# Mutations in a minibinder against an archaeal KaiA binding protein

The target is a KaiA binding protein from Archaea.

Target sequence: MPISRIPSGIKGLDSLVEGGFPAPSVILISGTAGSGKTTFAFQFLMEGAKKGEKGLYISTLSERTEWMLRFMSNYEFFDPKYLEDGTIIYEDIGKDLGTLDNMKLIIRINEILAEHVPQRIVIDPINVVNNFVDNYRQFLFELVTLLKNWSAVSILTGEIKEGEKYPEDVGYTADGIISLLMKTEDNVIKRYIQILKMRGTAHSMALHPLDITSNGIEVLKARF

Starting minibinder sequence: HERERERERERERERAEEIFMELTAIAGKILEYARENGLFNDEVREAIRRIWKAIVEFGQENV

Here is the predicted structure of the unmutated complex.
């Protein structure tokens, strides 16, 4: 049975994962601060919106919505009309963290999903939830199960510290892991992308140059 | 006594959690079928919304 695939919205990425992200799946986008995780996530949602797909962005950080959207609006790929007309829905569960236990938080997330029935889902960032739930791995298994019941492709963003490749608990439960890497070379920050895991996919194992421009993230071809 | 009542409430909640997850799995299969077979129109979307909202209400009341 052939695996359904959806375009990532990232120029140069789909050819590295057999034409796109498997559907349904839960994909971890891992990286340090400033590596492009949120930019990646919005490019993913904007790609779906262009095709008429409902997208849902769930923030786990309270009081950052307006600030973050201002940053995103500077990109040429970012079209605010999709947020204005409800094609992309922005939700904030930061205030729910700390007041809901594991299963009540799962039910709350399911309530949000039920209201919109999205085809593309982002939770950004996921790793902050570890500070508020008991048995984080169990919570992640339940969350991944829930997200896959929506027959959607979901992105979880995970912030890492220098020297880490990805948050291990999230990576263990996710169907895919993509790392956004920054390295200082000759006094210049160079960016790379690497696919560490993509279940059911013959994906590139290589480290690929990455660029972030006014058009968002692009995966670059290697030069001789 | 109070410890025994607490254990019973916990068992009732655990049963409700299992039912909630089972209901979400069943609803998920219906949605998957509709999406894969090109049957996901506005009427089907609304029917799915109503089913999921009922499941969410069950979870909110019993979990």
């Amino acid at each position: 049975m052939p695996i359904s695939r959806i375009p990532s919205g990232i120029k140069g990425l789909d050819s590295l994962v057999e034409g796109g992200f498997p559907a349904p799946s839960v994909i971890l986008i891992s990286g340090t601060a400033g590596s492009g995780k949120t930019t990646f996530a919005f490019q993913f949602l904007m790609e779906g919106a262009k095709k008429g797909e409902k997208g849902l962005y769930i923030s786990t950080l309270s009081e950052r919505t307006e600030w973050m959207l201002r940053f995103m609006s500077n990109y040429e790929f970012f079209d605010p009309k999709y947020l204005e007309d409800g094609t992309i829905i922005y939700e904030d569960i930061g205030k729910d963290l700390g007041t809901l236990d594991n299963m009540k938080l799962i039910i709350r997330i399911n309530e949000i999903l039920a209201e919109h029935v999205p085809q593309r889902i982002v939770i950004d960032p996921i790793n902050v939830v570890n500070n508020f739930v008991d048995n984080y791995r169990q919570f992640l298994f339940e969350l991944v199960t829930l997200l896959k019941n929506w027959s959607a492709v979901s992105i979880l963003t995970g912030e890492i510290k220098e020297g880490e490749k990805y948050p291990e608990d999230v990576g263990y439960t996710a169907d895919g892991i993509i790392s956004l890497l920054m390295k200082t070379e000759d006094n210049v920050i160079k960016r790379y992308i690497q696919i560490l895991k993509m279940r059911g996919t013959a994906h590139s194992m290589a480290l690929h140059p990455l660029d972030i421009t006014s058009n968002g993230i692009e995966v670059l071809k290697a030069r001789f | 006594h109070e410890r025994e009542r607490e254990r019973e409430r916990e068992r009732e909640r655990e049963r409700a959690e299992e039912i909630f997850m089972e209901l979400t799995a069943i609803a998920g299969k219906i949605l998957e079928y509709a999406r894969e077979n090109g049957l996901f129109n506005d009427e089907v979307r609304e029917a799915i919304r109503r089913i999921w909202k009922a499941i969410v209400e069950f979870g909110q009341e019993n979990v």

All structures and outcomes described here come from computation, not from measurement.

Trial 1. The predicted affinity conferred by M21Y/R49L falls far below that of the starting design. In the binder's first helix, Met21 rests against target Met103 and Thr145. Tyrosine keeps Met103, trades Thr145 for Ile106 and Glu142, and hydrogen bonds to that glutamate. In the second helix, Leu49 still touches target Val117 but cannot make the hydrogen bond that Arg49 donates to the backbone of target Glu115. Elsewhere, binder Phe40 and Trp52 lose contact with target Val117 and Ala114, respectively. The new contacts apparently do not make up for the losses, although the cost cannot be assigned to either mutation alone. Neither is kept.

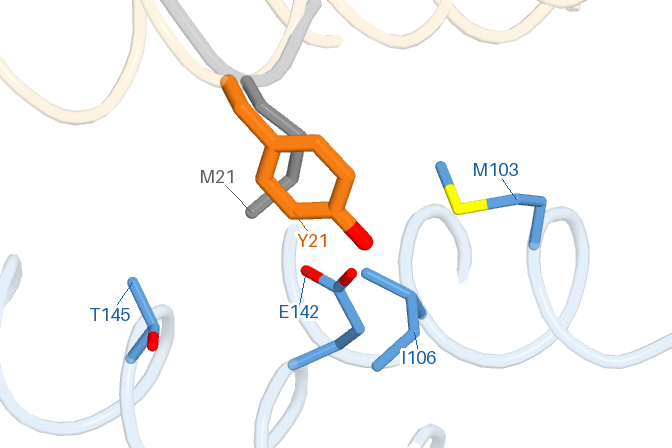
M21Y, with the old side chain in gray, the new one in orange, and target Met103, Ile106, Glu142 and Thr145 in blue. Only one of the repeated predictions is pictured each time, with dashes for its possible hydrogen bonds; the discussion ignores those that don't recur across predictions.

Trial 2. In the modelling, R13L appears to compromise binding relative to the starting design. Arg13, in the binder's first helix, forms a salt bridge with target Asp101, whereas leucine finds no lasting contact with the target. The likely reason is that a shorter, uncharged side chain has nothing to offer this acidic loop residue. Arg13 is retained.

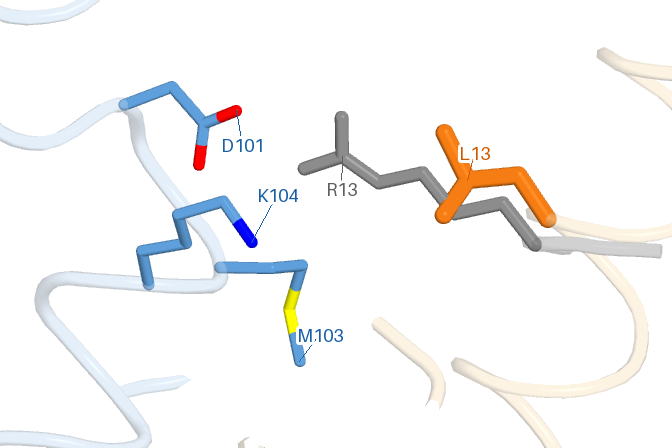
R13L, shown with target Asp101, Met103 and Lys104.

Trial 3. R13S/R45D: predicted binding deteriorates versus the starting design. Serine at binder position 13 gives up the salt bridge to target Asp101, as leucine does. In the second helix, Arg45 lies against target Val117 and hydrogen bonds to the backbone of His116 and Val117, while aspartate makes no persistent contact. Binder Phe40 also loses its hold on target Val117. Aspartate is short and cannot donate hydrogen bonds to backbone carbonyls, so it is plausibly a poor substitute here, but this trial does not separate its effect from the loss of Arg13. Both arginines stay.

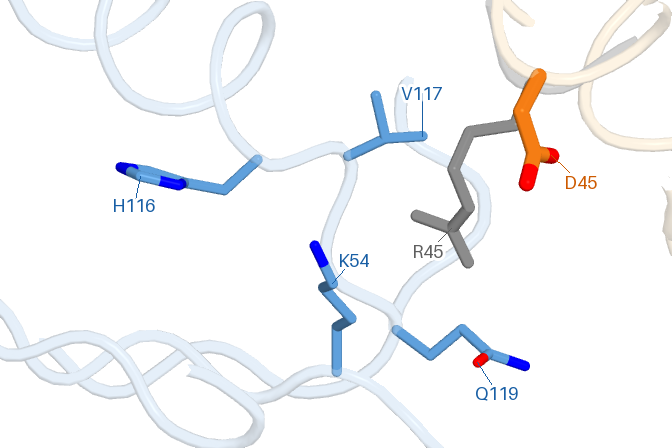
R45D, shown with target Lys54, His116, Val117 and Gln119.

Trial 4. Following T24I/L31A, the complex with the target is predicted to be far less stable than with the starting design. Both positions are in the binder's first helix, where Thr24 hydrogen bonds to target Asn149 and Leu31 sits against target Trp150 and Ser151. The mutant cannot be placed reliably on the target, so its contacts are unknown. Isoleucine lacks the hydroxyl of threonine, and alanine has much less nonpolar surface than leucine, so either change or both could be responsible. The pair is discarded.

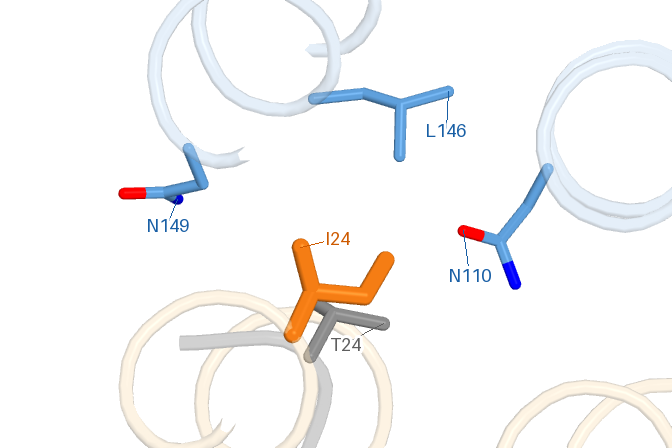
T24I, shown with target Asn110, Leu146 and Asn149.

Trial 5. Our calculations indicate that E17I favors complex formation compared with the starting design. Position 17, in the binder's first helix, contacts target Met103 both before and after the mutation. The partner is the same, but a hydrophobic side chain now meets it in place of a charged one, which probably suits the nonpolar methionine better. The gain comes even though binder Met21 eases away from target Met103 and binder Arg49 from target Val117. E17I is carried forward in the best design so far.

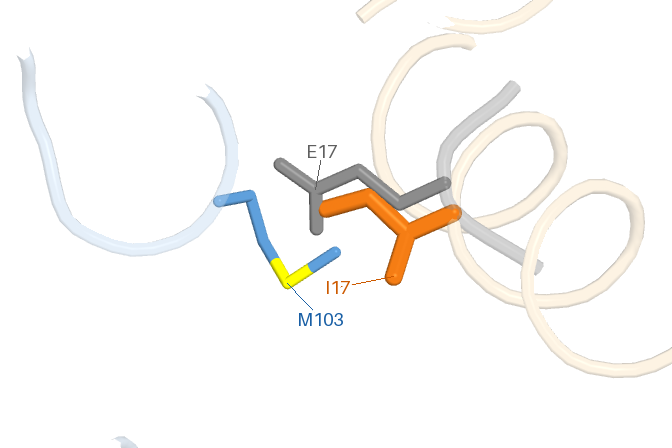
E17I, shown with target Met103.

Trial 6. For M21W, the predicted outcome is a gain of affinity over the best design so far. Binder Met21 at this stage only grazes target Met103 and Thr145. Tryptophan settles against both and also reaches target Ile106, Glu142 and Leu146. In addition, binder Phe20 picks up target Ile106, and binder Arg35 gains a hydrogen bond to the backbone of target Ser151. The broad indole ring seems to cover this helical patch more fully than methionine can. Aromatic bulk is therefore unlikely to be the whole problem in trial 1, where tyrosine covers less of the patch and comes paired with R49L. M21W is kept along with E17I.

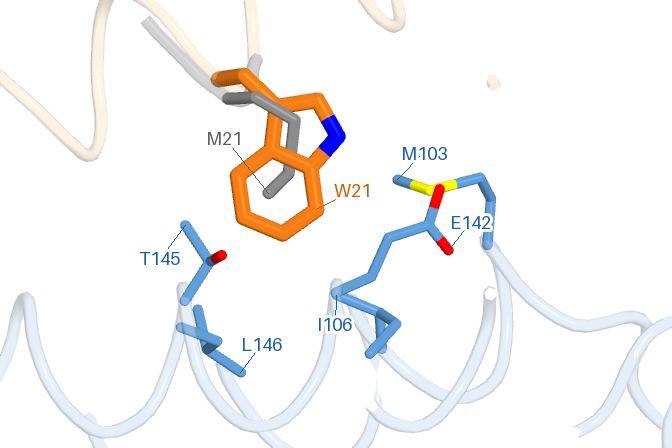
M21W, shown with target Met103, Ile106, Glu142, Thr145 and Leu146.

Trial 7. The computed affinity with L31K trails that of the best design so far by a wide margin. Binder Leu31 lies against target Trp150 and Ser151. Lysine still touches Ser151, but exchanges the packing against Trp150 for a hydrogen bond to its backbone. One turn along the first helix, binder Arg35 loses its contact with target Gln119 and its hydrogen bonds to the backbone of Pro118 and Ser151. A polar bond appears to be a poor replacement for nonpolar contact with the tryptophan, and the added positive charge may also displace Arg35. Leu31 is retained.

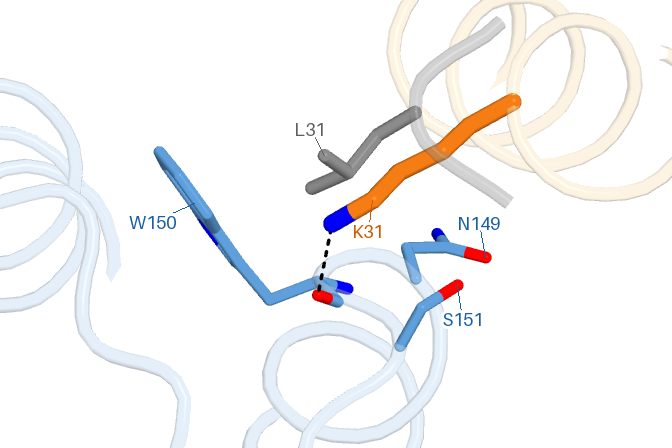
L31K, shown with target Asn149, Trp150 and Ser151.

Trial 8. According to the predictions, Q60L appears to be neutral for binding relative to the best design so far. Gln60, late in the binder's second helix, hydrogen bonds to target Glu111. Leucine gives up that bond and leans on target Ile107 instead. The nonpolar contact may roughly repay the polar one, or the position may contribute little in either form. The mutation is not adopted.

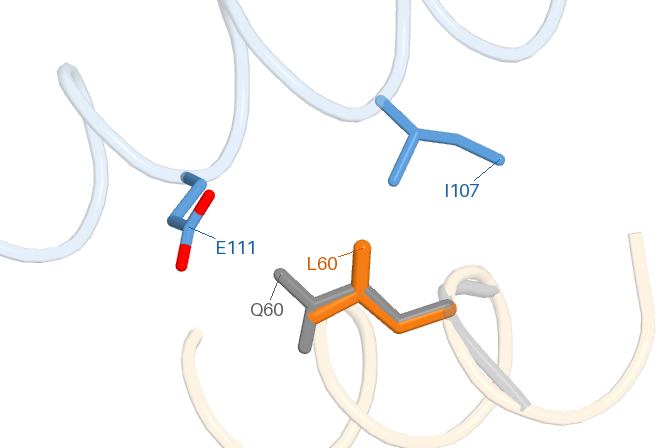
Q60L, shown with target Ile107 and Glu111.

Trial 9. R3T: modelled binding holds about steady versus the best design so far. Position 3 is near the beginning of the binder's first helix, and neither arginine nor threonine engages the target from there. Elsewhere, binder Arg49 comes close to the similarly charged target Lys54, with no evident penalty. The result is consistent with a position outside the interface, and Arg3 is left in place.

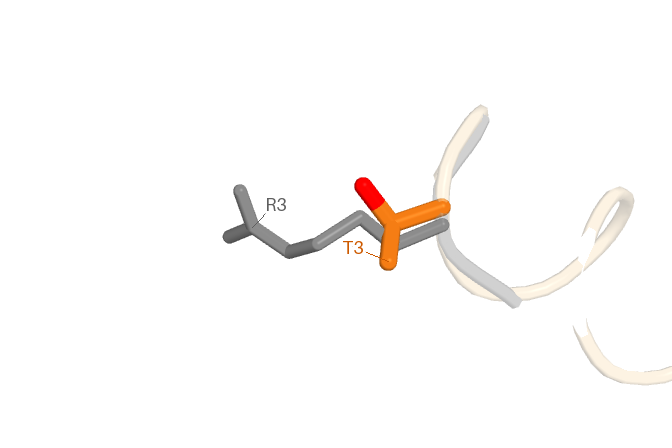
R3T, with no target residue near enough to be drawn.

Trial 10. Following A25T, the complex is expected to be about as stable as with the best design so far. Ala25, in the binder's first helix, only brushes target Asn149, and threonine does the same despite its extra size and hydroxyl group. The position probably lies too far toward the edge of the interface for this change to matter. The hydrogen bond from binder Gln60 to target Glu111 also disappears, again without a clear cost. A25T is not carried forward.

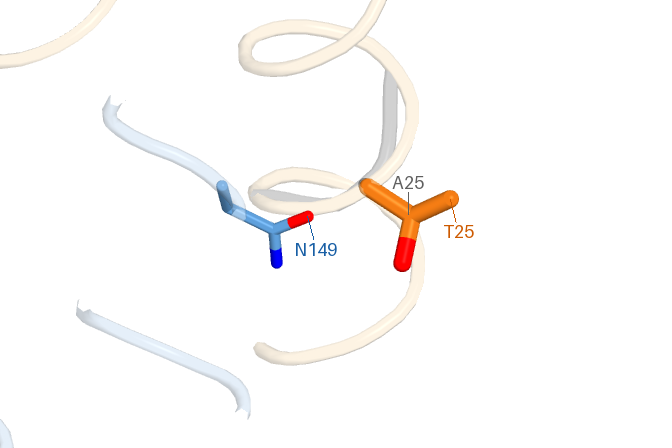
A25T, shown with target Asn149.

Trial 11. Our calculations indicate that V63I is roughly neutral toward complex formation, compared with the best design so far. Val63, the binder's last residue, lies beyond the second helix, where it touches target Ile107 and hydrogen bonds through its own backbone to target Lys104. Isoleucine preserves the Ile107 contact but not the hydrogen bond. Both side chains are hydrophobic and branch at the beta carbon, which may be why one can stand in for the other. Val63 stays.

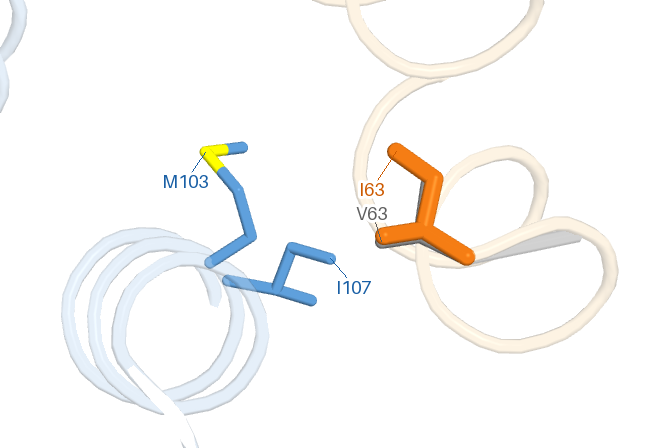
V63I, shown with target Met103 and Ile107.

Trial 12. For E32R, the predicted outcome is essentially no change in affinity from the best design so far. Glu32, in the binder's first helix, makes only glancing contact with target Ser151. Arginine skims Ser151 and also target Pro24, without forming a firm interaction with either. That the charge can be reversed with so little effect suggests that the target hardly senses it here. The mutation is not kept.

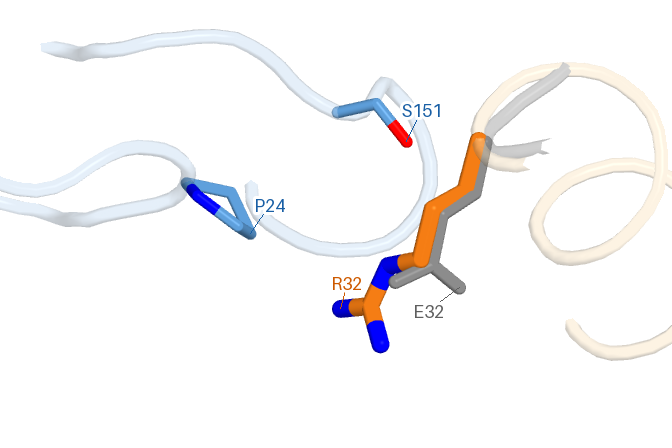
E32R, shown with target Pro24 and Ser151.

Trial 13. The affinity predicted for V63L is lower than that of the best design so far. At the binder's C terminus, leucine maintains contact with target Ile107, while the backbone hydrogen bond to target Lys104 is lost, as is the bond between binder Gln60 and target Glu111. These contacts do not readily explain the decline, since the first bond also goes in trial 11 and the second in trials 8 and 10, all without clear harm. Shape is a possible cause, as leucine branches farther from the backbone than valine or isoleucine. Val63 is retained.

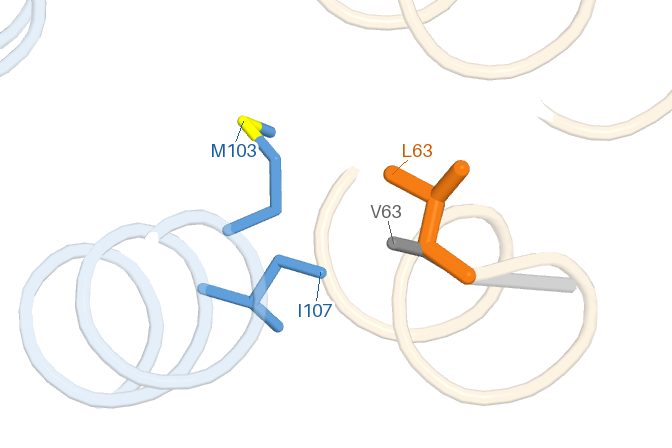
V63L, shown with target Met103 and Ile107.

Trial 14. As modelled, I48V appears to leave binding level with the best design so far. Ile48, in the binder's second helix, has only marginal contact with target Val117, and so does the smaller valine. The missing carbon presumably does little at the interface. Binder Arg35 loses its hydrogen bond to the backbone of target Ser151, which suggests that this bond is not the main factor in trials 6 and 7. I48V is not adopted.

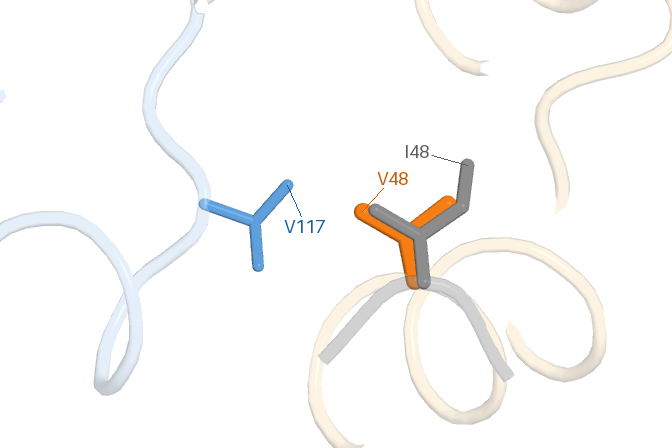
I48V, shown with target Val117.

Trial 15. F20Y/E36R: predicted binding improves over the best design so far. Both positions are in the binder's first helix. Phe20 lies against target Met103, Ile106, Ile107 and Asn110. Tyrosine holds on to Met103 and Ile107, lets go of Ile106, and hydrogen bonds to Asn110. Position 36 has no lasting target contact as either glutamate or arginine. Meanwhile, binder Val63 gains contact with target Met103, and binder Thr24 shifts from hydrogen bonding with target Asn149 to resting against it. A ring with a hydroxyl plausibly suits a nonpolar patch bordered by an asparagine, but neither mutation is tested alone, and E36R could act through overall charge or helix stability. Both are kept.

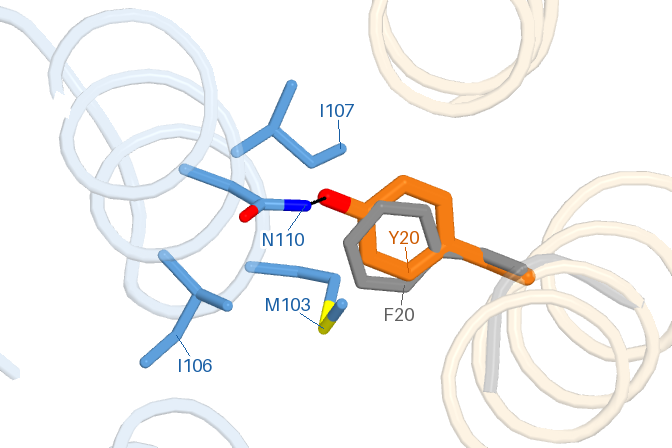
F20Y, shown with target Met103, Ile106, Ile107 and Asn110.

The best design overall carries E17I/F20Y/M21W/E36R. It is predicted to bind far better than the starting design, and its interface is modelled with confidence.

Final sequence: HERERERERERERERAIEIYWELTAIAGKILEYARRNGLFNDEVREAIRRIWKAIVEFGQENV

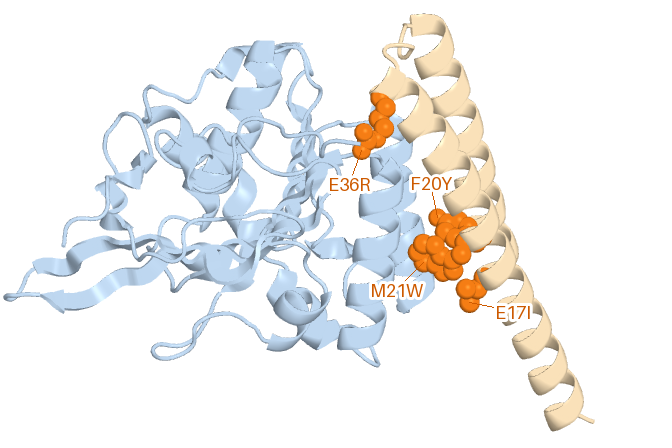
The whole final complex, with the target in pale blue, the binder in pale orange, and the side chains that differ from the start as orange spheres.

Against this target, the predictions favor a first helix that covers the largely nonpolar surface around target Met103, Ile106, Ile107 and Leu146. The clearest evidence is for hydrophobic isoleucine over glutamate at binder position 17, and for tryptophan at 21, where it spans from target Met103 to Thr145 and Leu146. At position 20, an aromatic ring that can also hydrogen bond to target Asn110 is favored, at least in combination with E36R. Farther along, position 31 does best as leucine against target Trp150. Binder Thr24 contacts target Asn149, though its own contribution is not isolated.

Around this core, the favored designs keep arginines that reach polar groups on the target: Arg13 to the side chain of Asp101, Arg35 to the backbone of Pro118, Arg45 to that of His116 and Val117, and Arg49 to that of Glu115. In the final model, binder Trp52 also lies against target Asn110, Ala114, Asn149 and Trp150, binder Val56 meets target Asn110 and Glu111, and binder Lys53 forms a salt bridge with target Glu115. These three, like Arg35, are never varied, so their roles rest on contacts alone. At binder position 63, valine or isoleucine is preferred against target Ile107.

The predictions argue against removing binder Arg13, placing lysine at 31 or placing leucine at 63. They also disfavor the pairs M21Y/R49L, R13S/R45D and T24I/L31A. The substitutions tried at binder positions 3, 25, 32, 48 and 60 make little difference to predicted binding, so those positions appear to leave some freedom of choice.